Engineer: How does an antibody grip a site where lysines and acidic side chains lie beside a hydrophobic patch? It has to displace water from the patch without leaving buried charges unpaired. The target is human ferredoxin-fold anticodon-binding domain-containing protein 1 (FDXACB1), and the binder is an Fv, numbered sequentially along each chain.

Target sequence: LYPPCYVHDVSFWIDQKKGFDELEFHTVARAVSQDTIISIQFLSRFQHPKTQQVSLCYRLTYQTCDKALTQQQVASMQSQFRKEIQQHLYVIPR

Starting Fv: VH: QVQLVQSGAEVKKPGATVKISCKVSGYTFTDYYMHWVQQAPGKGLEWMGRVDPEDGETKYDPKFQGRVTITADTSTDTAYMELSSLRSEDTAVYYCARDYYGDISYWRYFDYWGQGTLVTVSS VL: DIVMTQSPDSLAVSLGERATINCKSSQSVLYSSDDKNYLAWYQQKPGQPPKLLIYWASTRESGVPDRFSGSGSGTDFTLTISSLQAEDVAVYYCQQYYSTPTFGQGTKLEQL

The predicted pose of the binder on its target:
Amino acid sequence: LYPPCYVHDVSFWIDQKKGFDELEFHTVARAVSQDTIISIQFLSRFQHPKTQQVSLCYRLTYQTCDKALTQQQVASMQSQFRKEIQQHLYVIPR
Amino acid sequence: QVQLVQSGAEVKKPGATVKISCKVSGYTFTDYYMHWVQQAPGKGLEWMGRVDPEDGETKYDPKFQGRVTITADTSTDTAYMELSSLRSEDTAVYYCARDYYGDISYWRYFDYWGQGTLVTVSS
Amino acid sequence: DIVMTQSPDSLAVSLGERATINCKSSQSVLYSSDDKNYLAWYQQKPGQPPKLLIYWASTRESGVPDRFSGSGSGTDFTLTISSLQAEDVAVYYCQQYYSTPTFGQGTKLEQL
Repeated sequence: LYPPCYVHDVSFWIDQKKGFDELEFHTVARAVSQDTIISIQFLSRFQHPKTQQVSLCYRLTYQTCDKALTQQQVASMQSQFRKEIQQHLYVIPR
Repeated sequence: QVQLVQSGAEVKKPGATVKISCKVSGYTFTDYYMHWVQQAPGKGLEWMGRVDPEDGETKYDPKFQGRVTITADTSTDTAYMELSSLRSEDTAVYYCARDYYGDISYWRYFDYWGQGTLVTVSS
Repeated sequence: DIVMTQSPDSLAVSLGERATINCKSSQSVLYSSDDKNYLAWYQQKPGQPPKLLIYWASTRESGVPDRFSGSGSGTDFTLTISSLQAEDVAVYYCQQYYSTPTFGQGTKLEQL
């Protein structure tokens, strides 16, 4: 029997001059979730045709080895993660 | 045409401070990061740090953290690198280098370089 | 830090012959978000600053002759000069920009 697994996507606008630090993104994800995020998958890049702004989308998979997560716990982690990347990575969550 | 013109060679004693300038022309100074790279005699290239001229934000390699200060003066389109507490192993050619703009990456390659400034540290 | 190791440290090649310089990174420099290898090559002649030759592992900078080419992916990269010219005598450096920039130790290319 496998513990339940939750999948949430996050998308955000980047600051193209500052750039996007993908290694730090992974670090923040693992820190906020205390390693509950077991997978981080790049999904897509979008450039807005009028503004030229670039957004990125990643898929996060939440799972633990020994304890079932609740949907509320995962939603709280996802919400905190969105705040942390905005504060630390020059991104604006979508 | 893009140009990065550095200040001239310097001779310093151990413990002193050196400040090297890098004046740019041919592009909008605030649009690109300015980086500094050390090349000791007979040795390779080592990244020291960078500044965003638009807001003054800096990032330094831990090897130089605490001794290096990188600044930009947008009124003169000039970047500066200051290295304090000089030692003999700081004898090197120092380059300013512009990174490439227009990518999503946080780190970039260097498309234009200054001519280099030799700093000699001797007692 | 990502360590960049070049081989050989030096080589001598006759005019018109092929020169091959290898660069290995201590970890992959391939970004999943854009499928690009964050690897550049520079040429440095005596008394001059480095000059950009190749970026994204295989894209030639404007004005760089066709005899220069880059290849490889992940951790193993190669700079090839298909037919050596006298002006190609220089030291060559690879550089990763996947993380905090680091350079290879350099490869000195001489005319045999």

Analyst: All structures and binding effects here are computed estimates, untested by experiment.

Engineer: Round 1 makes light D35->N and light T59->E. What happens?

Analyst: Neither original residue, in CDR-L1 and CDR-L2 respectively, steadily touches the target. The variant is expected to be a comparable binder, so the start remains the parent sequence. The replacements make no steady contact either, which probably explains why.

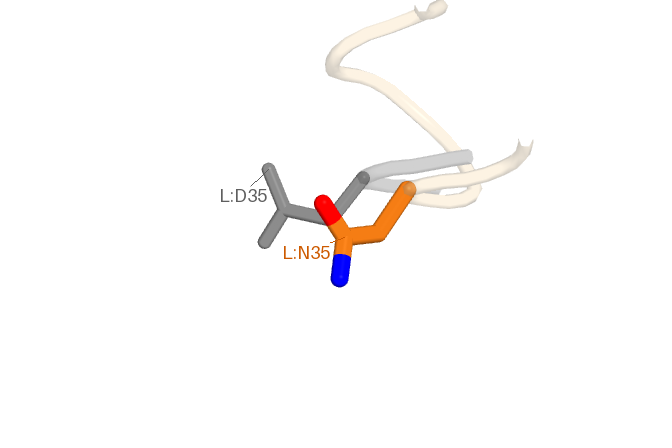
Light D35->N, with the old side chain gray and the new one orange; target residues, blue in close-ups, are too distant to appear here. In every panel, a dashed line is a polar contact in that particular model; the description keeps to bonds found in a majority of the models.

Engineer: And light Q27->E with light D35->N in round 2?

Analyst: Both CDR-L1 residues lack a steady target partner. Predicted binding is about the same, and the parent sequence stays. The new side chains remain unengaged, and contacts gained elsewhere, including heavy W107 with target D21, bring no evident benefit.

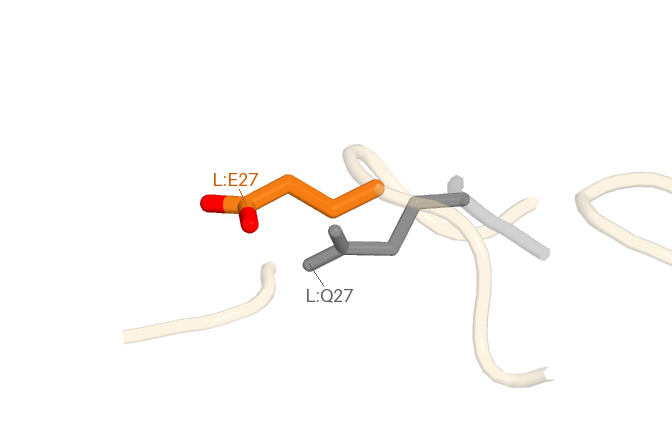
Light Q27->E, with no target residue near enough to draw.

Engineer: Round 3 tries light D35->E alone.

Analyst: The aspartate has no lasting contact, and lengthening it is expected to give neither a stronger nor a weaker binder, so it is not kept. Glutamate also finds no partner. Heavy I104 gains target L56, while heavy E57 loses its hydrogen bond to target Y90.

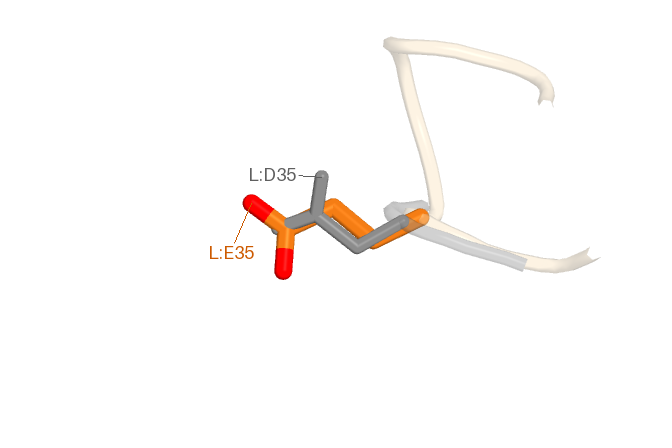
Light D35->E, with no target residue in range.

Engineer: What about light S33->L in round 4?

Analyst: This CDR-L1 serine rests against target F42. The variant is expected to be a much stronger binder and becomes the parent sequence. Leucine reaches both target F20 and F42, probably covering their rings better than a small polar group can. Light Y31 replaces light S32 in hydrogen bonding to target E22.

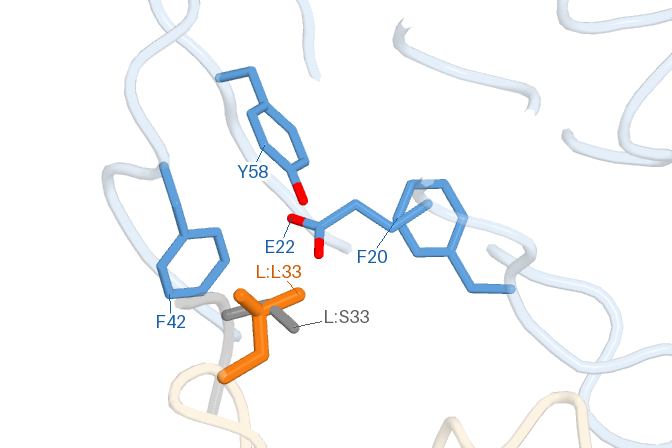
Light S33->L beside target F20, E22, F42 and Y58.

Engineer: Round 5 pairs heavy Y33->W with heavy Y106->K.

Analyst: Heavy Y33 in CDR-H1 lies against target K18, and heavy Y106 in CDR-H3 against target F20 and D21. A much weaker binder is expected, and both changes are dropped. The complex cannot be placed reliably. Losing an aromatic ring or adding positive charge near the target's lysines could hurt, but so could the bulkier tryptophan.

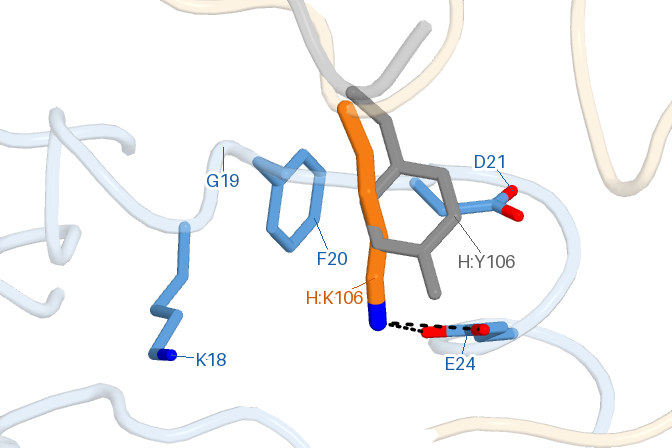
Heavy Y106->K with target K18, G19, F20, D21 and E24.

Engineer: How does round 6 fare, with light L33->S, D35->N and T100->H?

Analyst: Light L33 covers target F20 and F42; the other two have no steady contact. This is expected to be a weaker binder, so the parent sequence holds. Serine keeps target F42 and hydrogen bonds to target E22, but gives up F20. The polar bonds may not repay the lost hydrophobic cover. The other replacements stay unengaged.

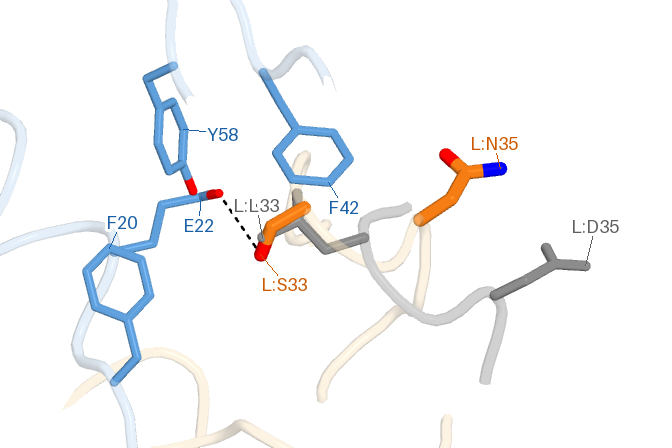
Light L33->S and D35->N with target F20, E22, F42 and Y58.

Engineer: Round 7 combines light L33->S, D35->N and P101->W.

Analyst: Only the leucine steadily touches the target, at F20 and F42. The combination is expected to bind much more weakly and is set aside. Serine again meets target E22 and F42, while the others find no partner. Tryptophan might distort CDR-L3, but the contacts do not explain the larger drop.

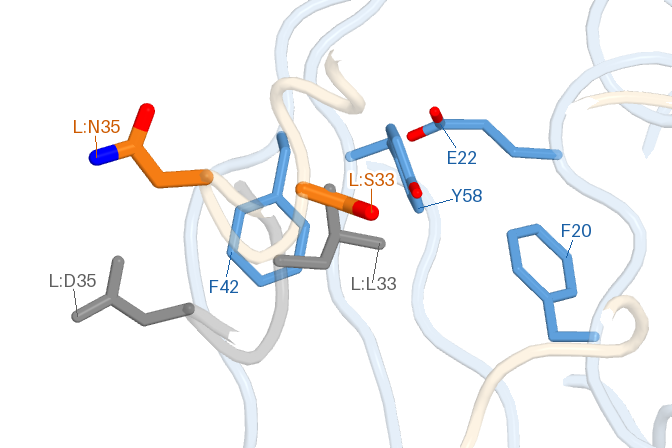
Light L33->S and D35->N, shown with target F20, E22, F42 and Y58.

Engineer: And light L33->F with light D35->N in round 8?

Analyst: The leucine on target F20 and F42 is replaced, along with the idle aspartate. An equivalent binder is expected, leaving the parent sequence unchanged. Phenylalanine lies against target E22 and F42, suggesting that another hydrophobic group serves but extra bulk adds nothing.

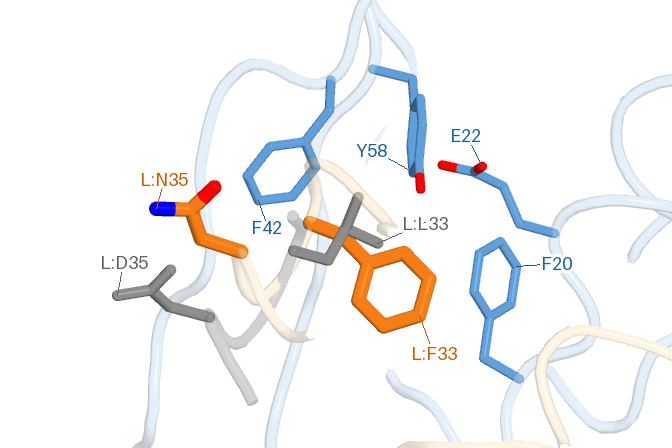
Light L33->F and D35->N with target F20, E22, F42 and Y58.

Engineer: Round 9 makes light L33->P and light D35->N.

Analyst: Again the leucine touches target F20 and F42, and the aspartate nothing steadily. The result is expected to be a stronger binder, and both changes enter the parent sequence. Proline sits on target F42 and L56, while heavy Y106 gains a backbone hydrogen bond with target F20 and contact with target Y90. Proline may combine nonpolar contact with a stiffer loop. It is the likelier contributor, since light N35 stays unengaged, though it is not tested alone.

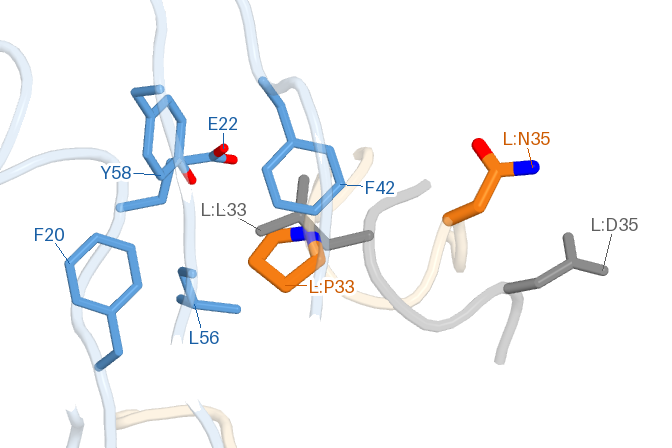
Light L33->P and D35->N with target F20, E22, F42, L56 and Y58.

Engineer: What of round 10, with heavy D52->Q and D55->E, plus light Y31->H and P33->H?

Analyst: In CDR-H2, heavy D52 forms salt bridges with target K17 and K18, and heavy D55 with K18. Light Y31 touches target E22 and hydrogen bonds to the F20 backbone; light P33 meets target F42 and L56. The expectation is a far weaker binder, and nothing is kept. No dependable arrangement emerges, perhaps because charge pairing and hydrophobic fit are disturbed together.

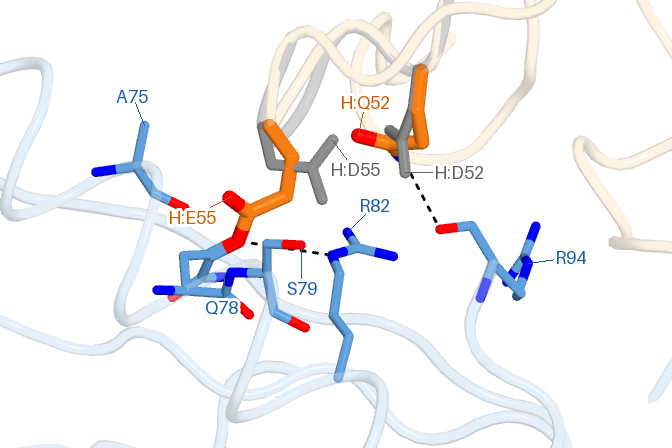
Heavy D55->E and D52->Q, with the old binder overlaid on the new pose, near target A75, Q78, S79, R82 and R94.

Engineer: Round 11 brings light P33->S and light T100->Y.

Analyst: The proline contacts target F42 and L56; the threonine has no steady partner. This pair is expected to make a much weaker binder and is discarded. Serine retains only target F42, tyrosine stays unengaged, and heavy Y106 loses its backbone bond to target F20. Proline may therefore help seat CDR-H3 as well.

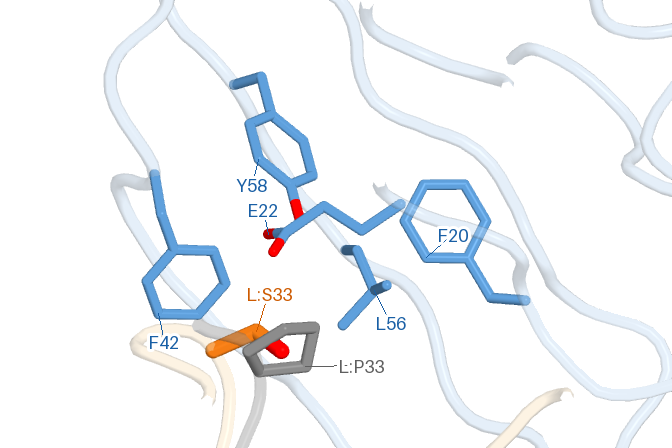
Light P33->S beside target F20, E22, F42, L56 and Y58.

Engineer: And light P33->S with light S99->Y in round 12?

Analyst: Light P33 rests on target F42 and L56, and light S99, in CDR-L3, on target L23. Much weaker binding is again predicted, so the parent sequence stands. Tyrosine keeps target L23, and serine keeps F42 and hydrogen bonds to E22. Serine misses target L56, however, and the same heavy Y106 bond disappears, pointing to proline's removal as a shared cause.

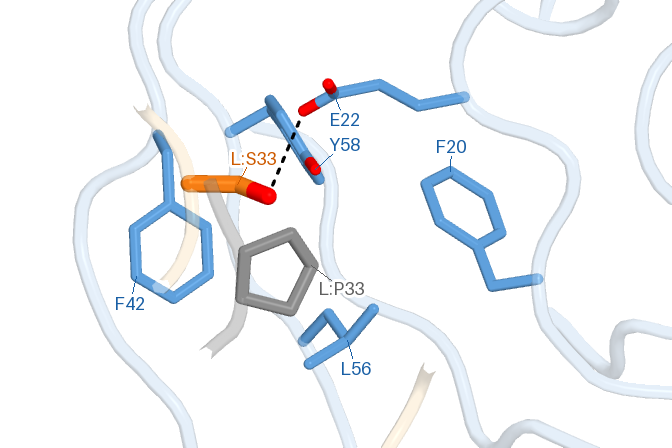
Light P33->S, shown with target F20, E22, F42, L56 and Y58.

Engineer: Round 13 uses light P33->S and light S99->D.

Analyst: The same contacts, target F42, L56 and L23, are involved. This variant is expected to be a far weaker binder and is not adopted. Its placement is uncertain. A charge beside target L23 could be costly, but that cannot be separated from losing proline.

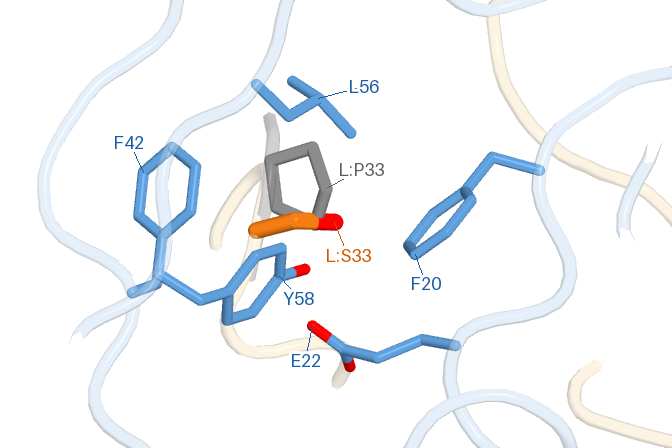
Light P33->S near target F20, E22, F42, L56 and Y58.

Engineer: What follows from heavy T30->D and G102->P, with light S99->A and T100->H, in round 14?

Analyst: Heavy T30 hydrogen bonds through its backbone to target K17, light S99 touches target L23, and the others lack steady contacts. A stronger binder is expected, and all four join the parent sequence. Alanine keeps target L23, aspartate only grazes target K17, and proline and histidine have no steady partner. Light Y31 gains packing against target F20. A stiffer CDR-H3 or added negative charge near the lysines might help, but no single change can be credited.

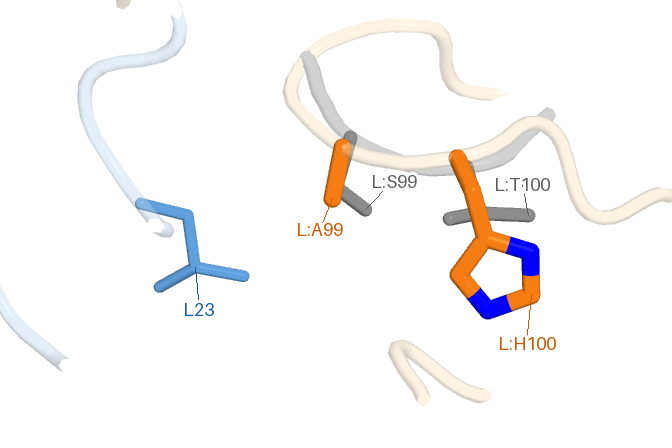
Light S99->A and T100->H with target L23.

Engineer: Round 15 has heavy D31->E, Y101->Q and W107->K, plus light P33->V.

Analyst: Heavy D31 brushes target K17, heavy Y101 lies against it, and heavy W107 hydrogen bonds to target D21. Light P33 covers target F42 and L56. The set is expected to yield a much weaker binder and is dropped. With no reliable geometry, the loss of two aromatic rings and the proline is only a plausible explanation.

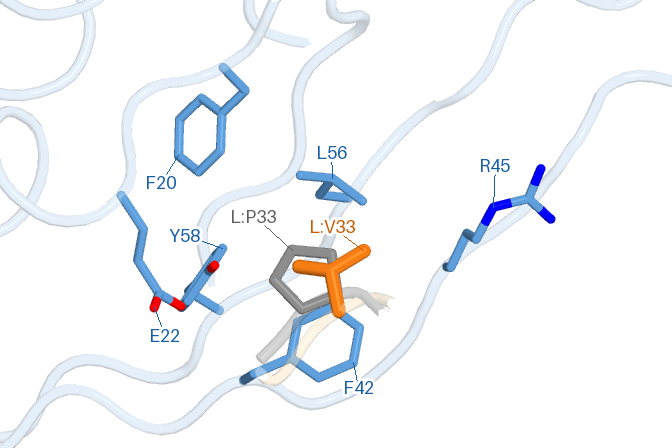
Light P33->V with target F20, E22, F42, R45, L56 and Y58.

Engineer: And round 16, with heavy E57->W, I104->E and R108->D, plus light P33->D?

Analyst: Heavy E57 pairs with target K18 and hydrogen bonds to Y90. Heavy I104 nestles among target I14, R45, V54 and L56, bonding backbone to backbone with F20. Heavy R108 bonds to the target K17 backbone, and light P33 meets target F42 and L56. A far weaker binder is expected, so the parent sequence is retained. New contacts cannot be assigned with confidence, but putting carboxylates into the hydrophobic patch is probably costly.

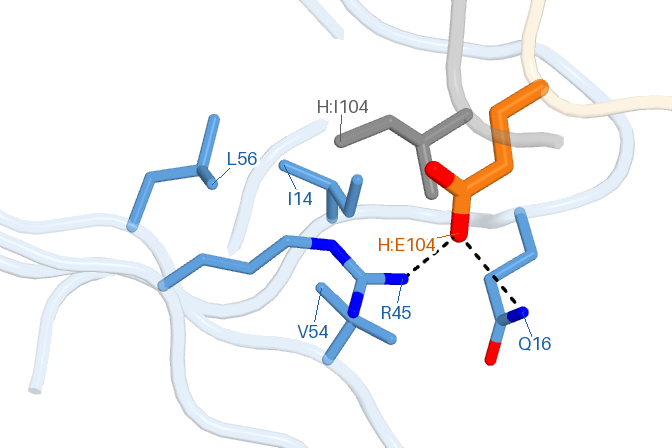
Heavy I104->E among target I14, Q16, R45, V54 and L56.

Engineer: Round 17 makes heavy V51->I and E54->D, with light W56->Y and A99->G.

Analyst: Heavy E54 forms a salt bridge with target K17, light A99 touches target L23, and the other two have no steady contact. This is expected to be a stronger binder and becomes the parent sequence. Aspartate keeps the bridge and also packs against target K17, glycine only skims target L23, and the others remain unengaged. The shorter acid may fit the lysine more closely, though its effect is not isolated.

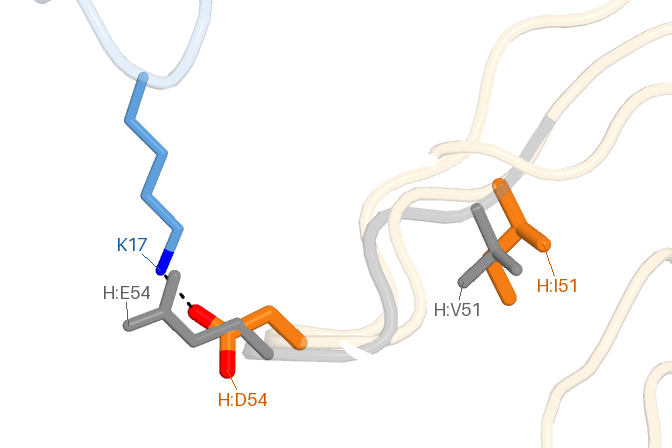
Heavy E54->D and V51->I with target K17.

Engineer: Which design comes out best overall?

Analyst: The one from round 17, which has a confidently modeled interface and is expected to be a much stronger binder than the start. It carries heavy T30->D, V51->I, E54->D and G102->P, and light S33->P, D35->N, W56->Y, S99->G and T100->H.

Final Fv: VH: QVQLVQSGAEVKKPGATVKISCKVSGYTFDDYYMHWVQQAPGKGLEWMGRIDPDDGETKYDPKFQGRVTITADTSTDTAYMELSSLRSEDTAVYYCARDYYPDISYWRYFDYWGQGTLVTVSS VL: DIVMTQSPDSLAVSLGERATINCKSSQSVLYSPDNKNYLAWYQQKPGQPPKLLIYYASTRESGVPDRFSGSGSGTDFTLTISSLQAEDVAVYYCQQYYGHPTFGQGTKLEQL

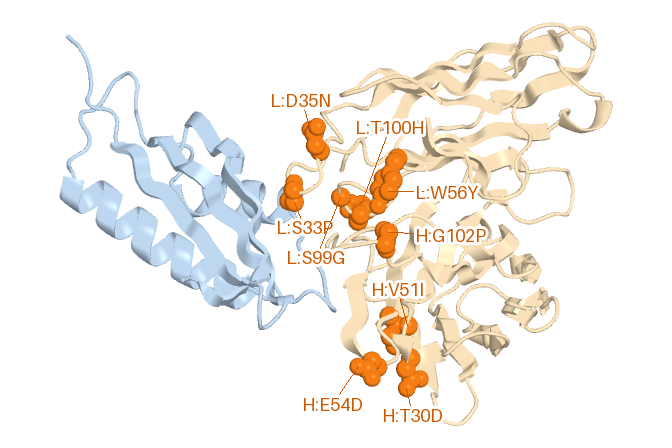
The final complex, with the target pale blue, the binder pale orange and side chains that differ from the start as orange spheres.

Engineer: So what does this target want from a binder?

Analyst: The predictions favor acids at heavy 52, 54, 55 and 57 around target K17 and K18, with heavy D103 opposite target R45. They favor hydrophobic heavy I104 against the target's strands, flanked by aromatic heavy Y101, Y106 and W107 along its loop, with backbone bonds to target F20. Light Y31, S32 and Y98 engage target E22 and its neighbors. Those preferences rest on modeled contacts and, for some positions, grouped changes.

The clearest preference is for a nonpolar residue at light 33 against target F42: designs with proline fare best, followed by leucine or phenylalanine. The predictions argue against serine there, and against combinations that put charges in the hydrophobic patch, strip CDR-H3 of aromatic rings or disturb the acidic cluster. Swapping polar residues at light 27, 35 and 59 is expected to do little by itself.